Engineer: What is the target, and where does the binder sit on it?

Analyst: It is a bacterial protein containing a chaperone DnaJ C-terminal domain. The modelled site covers a strand near its N-terminus, a second strand with the turn that follows, and a basic loop.

Engineer: The target sequence is: MSTIQAEVQISVAQAVIGDKMELRVGDEKVTFEIPPGTQDGQQFVFRGKGKAHRRGRGDLLIITRVIIPSARRLSRRERELWEELKNLH

The starting nanobody is: QVQLQESGGGLVQAGGSLRLSCVASGRTSGLKSMVWFRQAPGKERKFVAAINSGAKIYAESVKGRFTISRDNAKNTVHLQMNSLKPEDTAVYYCHSFDEDTKRPYWGKGTQVTVSS

Here is the predicted structure of the unmutated complex.
Amino acid sequence: MSTIQAEVQISVAQAVIGDKMELRVGDEKVTFEIPPGTQDGQQFVFRGKGKAHRRGRGDLLIITRVIIPSARRLSRRERELWEELKNLH
Amino acid sequence: QVQLQESGGGLVQAGGSLRLSCVASGRTSGLKSMVWFRQAPGKERKFVAAINSGAKIYAESVKGRFTISRDNAKNTVHLQMNSLKPEDTAVYYCHSFDEDTKRPYWGKGTQVTVSS
């Protein structure tokens, strides 16, 4: 049994709200639906999706990495939104 | 169109390291992912590693020993191969699928030989 392991970076917004993304694993595409509330380091197993080509077998293990944006690279609008979220509580 | 060229292969003793490069040239805007495959003599071509926008993907056999990275300024993808083993001996191919034209592209390959 062979397993393909993917480390997938997602934004804080994607982790909170959820999202869909496509990953190309060799010759195959896999749709990863990110559930709302996904945590950093959370693992998802996709049985039979670890095929890099038609004859490949195995599962796909996705490990999420939630990326905190760099403060110095925030636009003015992005910073305002983060401030609003901070102040809601 | 698109051309992919691998480099960095060679002969190395077990436990050693090599760094492969794949340079993409031509109209590369549709190349969202870059993939490394390898093919040992008499064997089928097998997936090694891939890099997408936010994802690095590895075959279990190379996880922890190989690292894929991308230099967007140079349209180059690297495969850092550490702790090499004789079973890593193969021709390593760079591959990409152009999402805009739906055409696959392959490099010509670079030989990696790991002696015991």

What holds them together?

Analyst: Every structure and binding effect here comes from computation, not experiment. Numbering is sequential along each chain. The binder's CDR2 and adjoining framework pair backbone to backbone with target Thr3, Gln5, Glu7 and Gln9. Its CDR3 reaches target Arg24 and Asp27, and framework residues cover target Ile4, Gly26 and Ala52.

Engineer: Is the G54D candidate predicted to bind worse than the starting design?

Analyst: No, better, and it becomes the current lead. Binder Asp54, in CDR2, keeps glycine's backbone hydrogen bond with target Gln9 and adds packing against target Met21. That extra contact may explain the gain, although binder Phe97 slips off target Arg24.

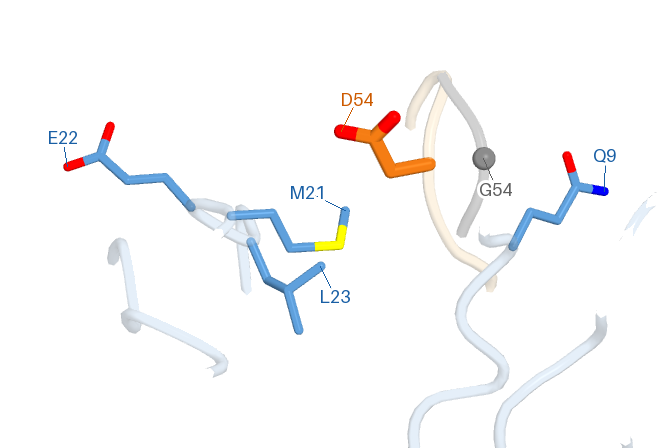
G54D beside target Gln9 and Met21, with the old side chain gray, the new one orange and target residues blue. In every panel, a dashed line is a polar contact in that particular model; the description keeps to bonds found in a majority of the models.

Engineer: How is predicted binding affected by I57F?

Analyst: Very negatively. Binder Ile57, also in CDR2, nestles against target Ala6 and Val25, whereas phenylalanine leaves no reliable binding arrangement. A rigid ring is probably too bulky for that hydrophobic gap between the strands.

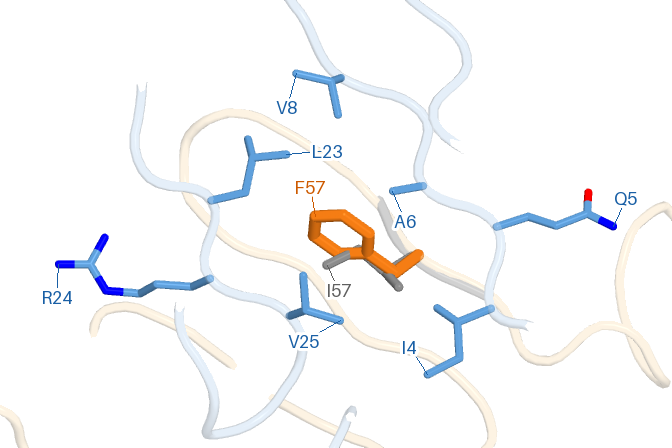
I57F overlaid on the earlier pose, near target Ile4, Ala6 and Val25.

Engineer: Can Y58T+F97K out-bind the current lead?

Analyst: No, it is predicted to tie, so neither replacement is kept. Binder Thr58 makes the same backbone bond to target Gln5 as tyrosine, suggesting the ring is dispensable. In CDR3, Lys97 rests against target Asp27, which phenylalanine only grazes, and binder Ile57 reaches target Ile4, without net benefit.

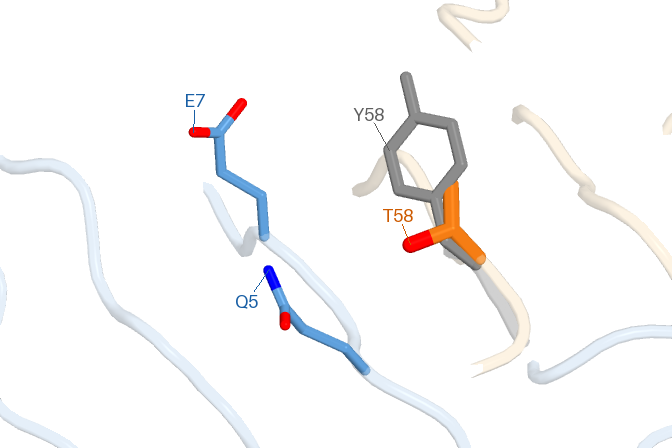
Y58T beside target Gln5 and Glu7.

Engineer: Can I order I57L+Y58F without worrying about losing binding?

Analyst: Yes, binding is predicted to improve, and this becomes the current lead. Binder Leu57 keeps target Ala6 and Val25 and adds Ile4, while Phe58 preserves the backbone bond to target Gln5. Leucine branches farther from the backbone than isoleucine and may fit the gap better, though the two replacements share the credit.

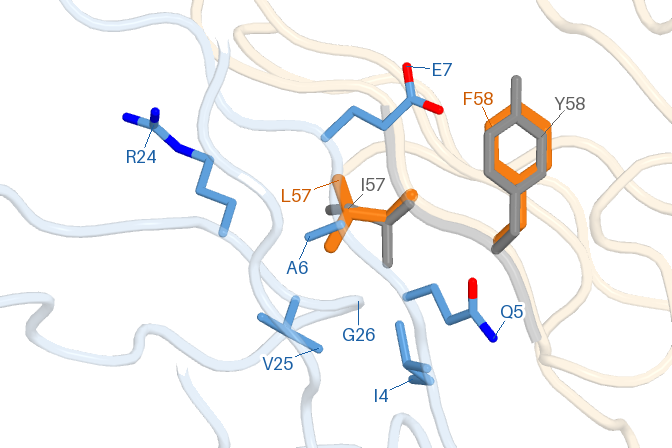
I57L+Y58F with target Ile4, Gln5, Ala6 and Val25.

Engineer: Is A55W+E99W expected to bind worse than the current lead?

Analyst: Yes, far worse, with no dependable pose. Binder Ala55 in CDR2 lies against target Val8, and Glu99 in CDR3 forms salt bridges with target Arg24 and Lys29. Tryptophan could crowd the first spot and removes the charge at the second; either might be responsible.

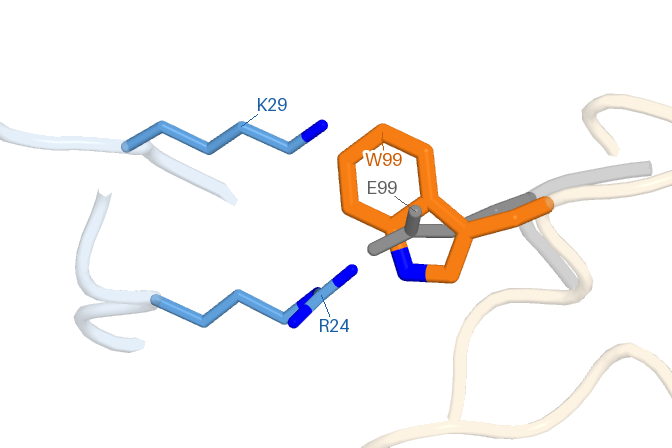
E99W overlaid on the earlier pose, near target Arg24 and Lys29.

Engineer: What does N52Q+D54N+E99D do to predicted binding?

Analyst: It improves greatly, making this the current lead. In CDR2, Asn52 only brushes target Arg24 in the preceding lead, while the longer Gln52 hydrogen-bonds to its backbone. Binder Asn54 holds target Gln9 but releases Met21, and Asp99 keeps the salt bridge to target Arg24 but not Lys29.

Elsewhere, binder Ser33 meets target Arg24, framework Glu44 and Lys46 meet target His53, and binder Lys63 loses a salt bridge to target Glu7. The new hydrogen bond plausibly helps, but no replacement is isolated here.

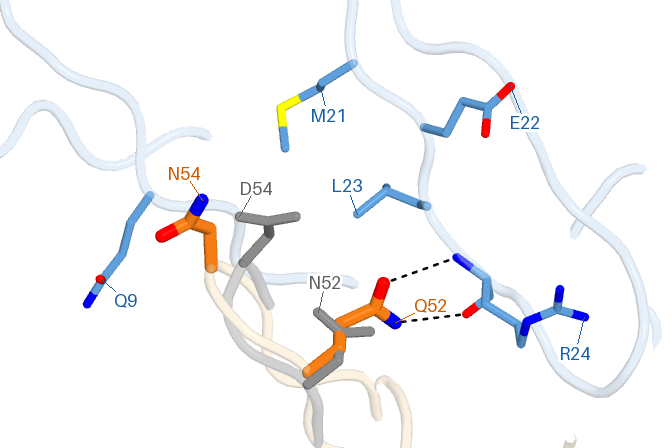
D54N+N52Q with target Gln9, Met21 and Arg24.

Engineer: Can L57Y+H95G+D99L bind more tightly than the current lead?

Analyst: No, it is predicted to fall far short, and no trustworthy complex emerges. Tyrosine puts a ring where binder Leu57 fits against target Ile4, Ala6 and Val25, and Leu99 cannot form a salt bridge with target Arg24. Both seem likelier causes than losing CDR3's His95, which hardly reaches target Asp27.

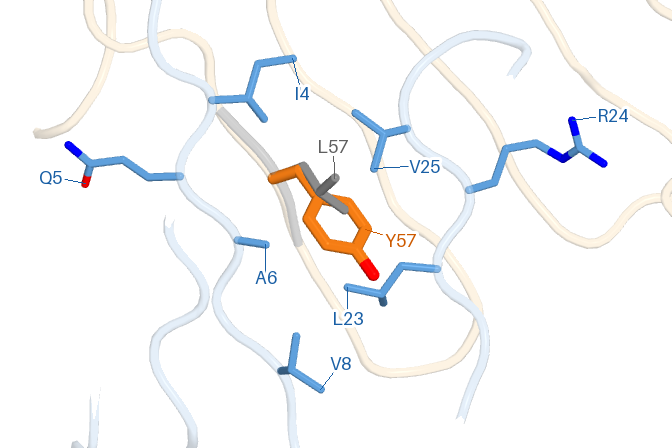
L57Y overlaid on the earlier pose, near target Ile4, Ala6 and Val25.

Engineer: Could I order D99I without risking binding?

Analyst: No, predicted binding drops sharply. Binder Asp99 pairs with target Arg24, but with isoleucine the nanobody docks differently, and Ile99 merely skims target Arg47. As this is a lone replacement, it suggests that the charge pair helps anchor the whole arrangement.

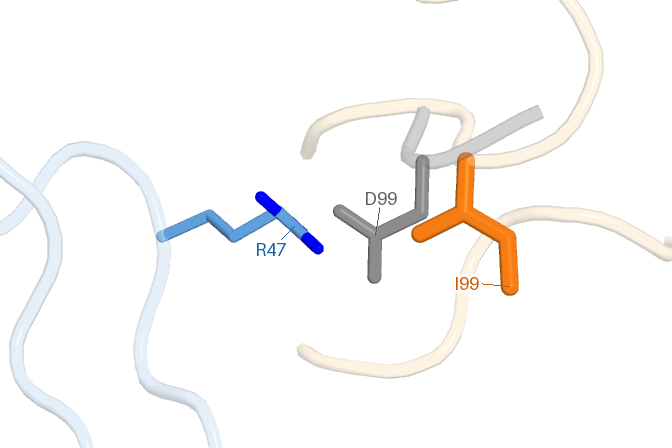
D99I with the two binders superposed, near target Arg47.

Engineer: Is K56N+L57S a weaker binder than the current lead?

Analyst: Yes, it is predicted to be much weaker, and its placement is uncertain. Binder Lys56 in CDR2 bonds to target Glu7 through its backbone, which asparagine could also do. I therefore suspect Ser57, too small and polar to replace leucine against target Ile4, Ala6 and Val25.

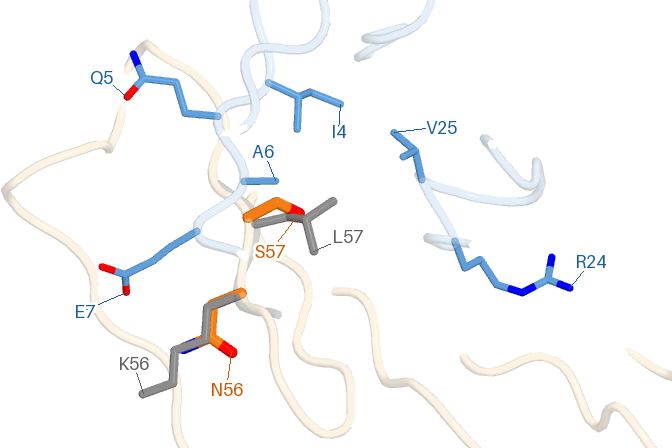
L57S+K56N overlaid on the earlier pose, near target Ile4, Ala6, Glu7 and Val25.

Engineer: How does binding respond to S33K+N54V+A55P?

Analyst: Very badly in the prediction, which finds no credible pose. Lysine at binder position 33, in CDR1, brings a positive charge where serine touches target Arg24. Valine and proline may distort the CDR2 turn, where Asn54 bonds to target Gln9 and Ala55 meets target Val8. Their effects cannot be separated.

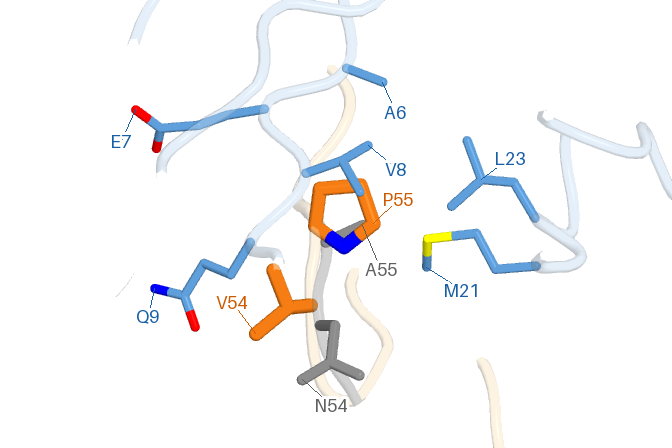
A55P+N54V overlaid on the earlier pose, near target Val8, Gln9 and Met21.

Engineer: Can Q52Y+L57W+D99P beat the current lead?

Analyst: No, its predicted binding is far poorer, with no convincing complex. It replaces binder Gln52 and Asp99, both polar partners of target Arg24, and puts the largest side chain where Leu57 fits between the target strands. Any of these could be enough.

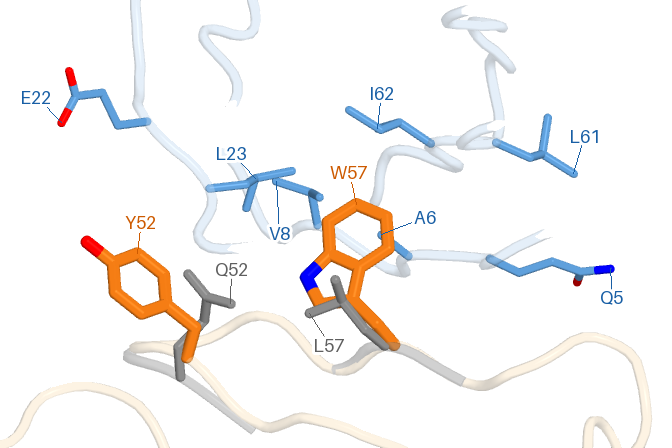
L57W+Q52Y overlaid on the earlier pose, near target Ala6, Val8 and Leu23.

Engineer: Is Q52S safe to order as far as binding goes?

Analyst: No, binding is predicted to drop. Binder Ser52 makes no lasting target contact, probably being too short to reach the target Arg24 backbone as glutamine does. Binder Ser33 also leaves that arginine, and regaining the salt bridge from binder Lys63 to target Glu7 does not compensate.

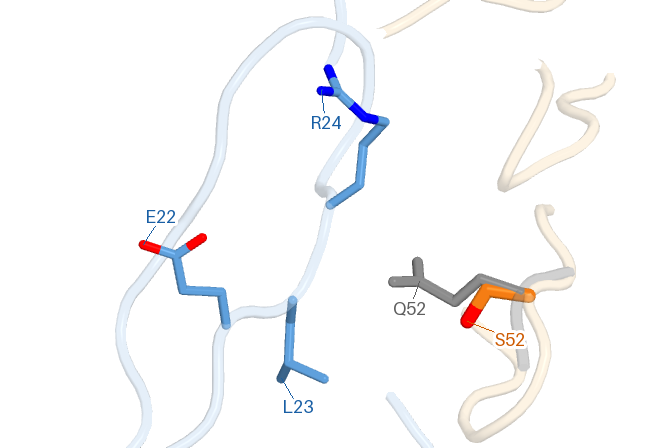
Q52S beside target Glu22, Leu23 and Arg24.

Engineer: Is A59S computed to bind worse than the current lead?

Analyst: No, they're comparable, and the lead stays. Alanine and serine at this CDR2 position both just graze target Thr3. Framework contacts shuffle: binder Phe37 replaces Glu44 and Lys46 against target His53, and binder Phe47 loses its backbone bond to target Ala52. That edge of the interface seems adaptable.

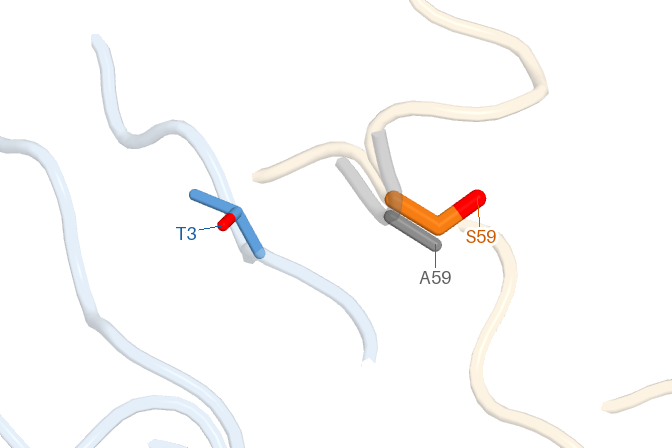
A59S beside target Thr3.

Engineer: How is predicted binding affected by S33I+L57Y?

Analyst: Strongly for the worse, without a settled pose. Isoleucine adds bulk where binder Ser33 touches target Arg24, and tyrosine displaces Leu57 from target Ile4, Ala6 and Val25. Every aromatic tried at 57 accompanies a large loss, so I suspect the tyrosine, without clearing Ile33.

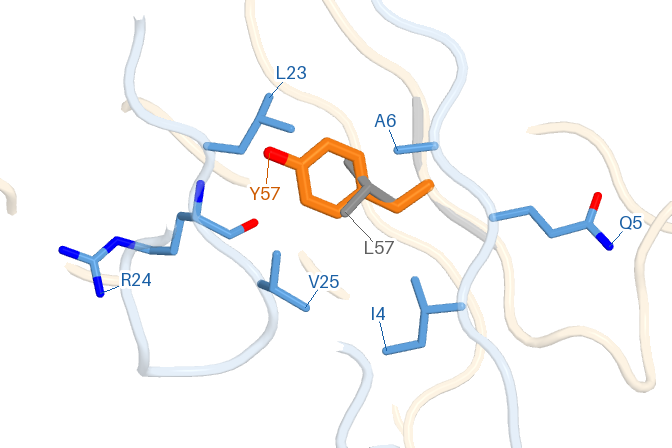
L57Y overlaid on the earlier pose, among target Ile4, Ala6, Arg24 and Val25.

Engineer: Can N54G+L57I out-bind the current lead?

Analyst: No, it falls far short in the prediction. Both are returns to starting residues. Binder Gly54 retains the backbone bond to target Gln9, but Ile57 touches only target Ala6, giving up Ile4 and Val25. New contacts from binder Phe37 and Phe47 to target Gly26, and from Gln52 to the target Glu22 backbone, do not offset the loss. Poorer hydrophobic packing and a more flexible turn may both contribute.

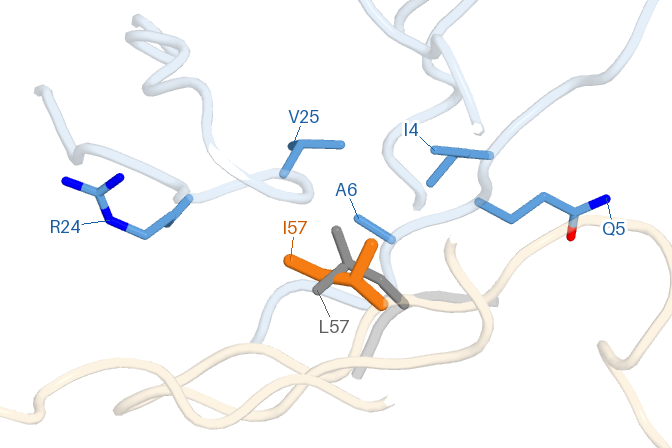
L57I with target Ile4, Ala6 and Val25.

Engineer: Can I order A55V+L57P+F58Y and expect to keep binding?

Analyst: No, predicted binding falls steeply, and the docking is unreliable. Proline removes binder Leu57's packing and could disrupt the paired strand, while valine may crowd target Val8 where Ala55 fits. Tyr58 is less suspect, since the starting design bonds to target Gln5 with it.

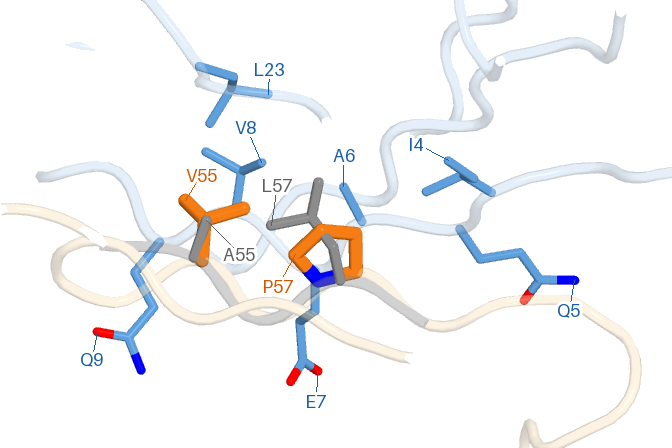
L57P+A55V overlaid on the earlier pose, near target Ile4, Ala6 and Val8.

Engineer: Is F97I predicted to be worse than the current lead?

Analyst: No, about equal, so it is not adopted. Binder Phe97 leans on target Arg24 in this lead, and isoleucine does likewise while also touching target Asp27. The position apparently needs no aromatic ring.

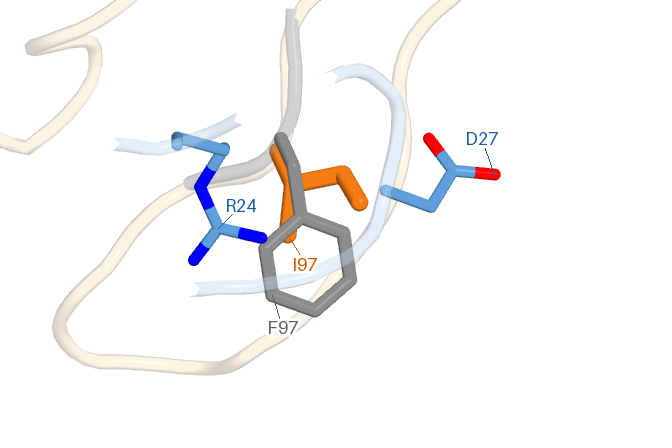
F97I beside target Arg24 and Asp27.

Engineer: What happens to binding with F58T+D99W?

Analyst: It is predicted to fall heavily, and the nanobody shifts to another pose. Binder Thr58 bonds to the backbone of target Thr31 instead of Gln5, and Trp99 lies on target Val45 instead of pairing with Arg24. Threonine at 58 is tolerated in an earlier candidate, so the lost charge is the likelier cause.

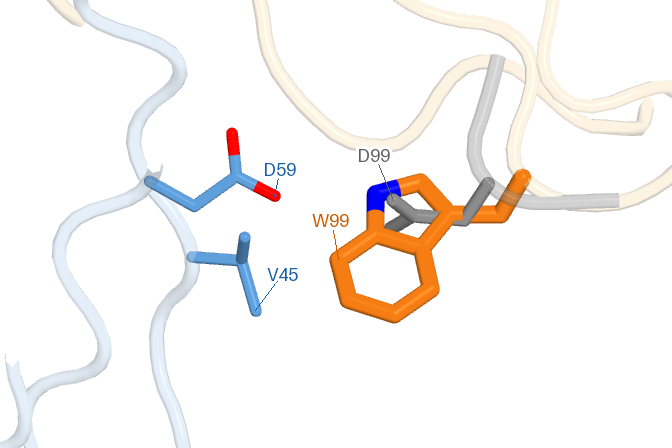
D99W with the two binders superposed, near target Val45 and Asp59.

Engineer: Can F58Y alone outdo the current lead?

Analyst: No, the prediction is a tie, and phenylalanine stays. Both make the backbone bond to target Gln5; binder Gln52 picks up target Leu23, while Glu44 stops packing against target His53. The hydroxyl seems to matter little, which points to leucine as the source of the I57L+Y58F gain.

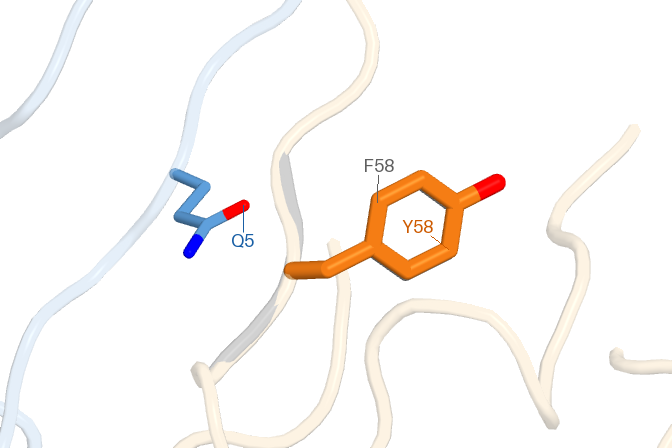
F58Y beside target Gln5.

Engineer: Which design comes out best overall?

Analyst: The one carrying N52Q+G54N+I57L+Y58F+E99D relative to the start. It has a confidently modelled interface and far better predicted binding. Its sequence is: QVQLQESGGGLVQAGGSLRLSCVASGRTSGLKSMVWFRQAPGKERKFVAAIQSNAKLFAESVKGRFTISRDNAKNTVHLQMNSLKPEDTAVYYCHSFDDDTKRPYWGKGTQVTVSS

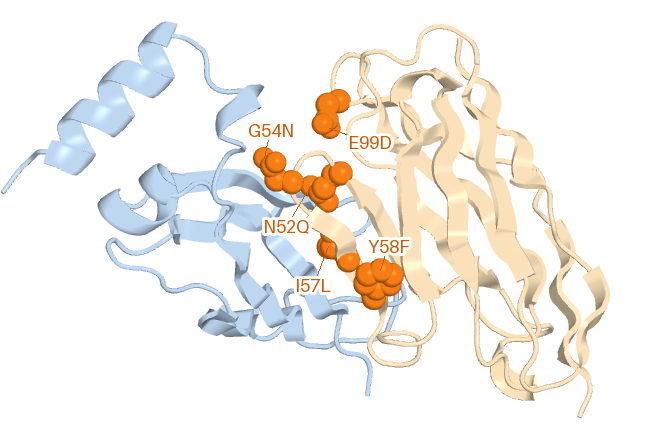
The whole final complex, with the target pale blue, the binder pale orange and side chains that differ from the start as orange spheres.

Engineer: So what does this target want from a binder?

Analyst: The predictions favor backbone pairing from binder positions 54, 56, 58 and 60 to target Gln9, Glu7, Gln5 and Thr3, with leucine at 57 filling the gap among target Ile4, Ala6 and Val25. Target Arg24 is best met by glutamine at binder 52, long enough to reach its backbone, and an acidic side chain at 99. Asn54 and Ala55 suit the turn, though neither is tested alone, while binder positions 58, 59 and 97 tolerate some variety.

The predictions argue against rings at binder 57, a hydrophobic residue at 99 and shortening 52 to serine. On evidence only from combined replacements, they also discourage serine or proline at 57, proline or extra bulk at 55, and larger residues at 33.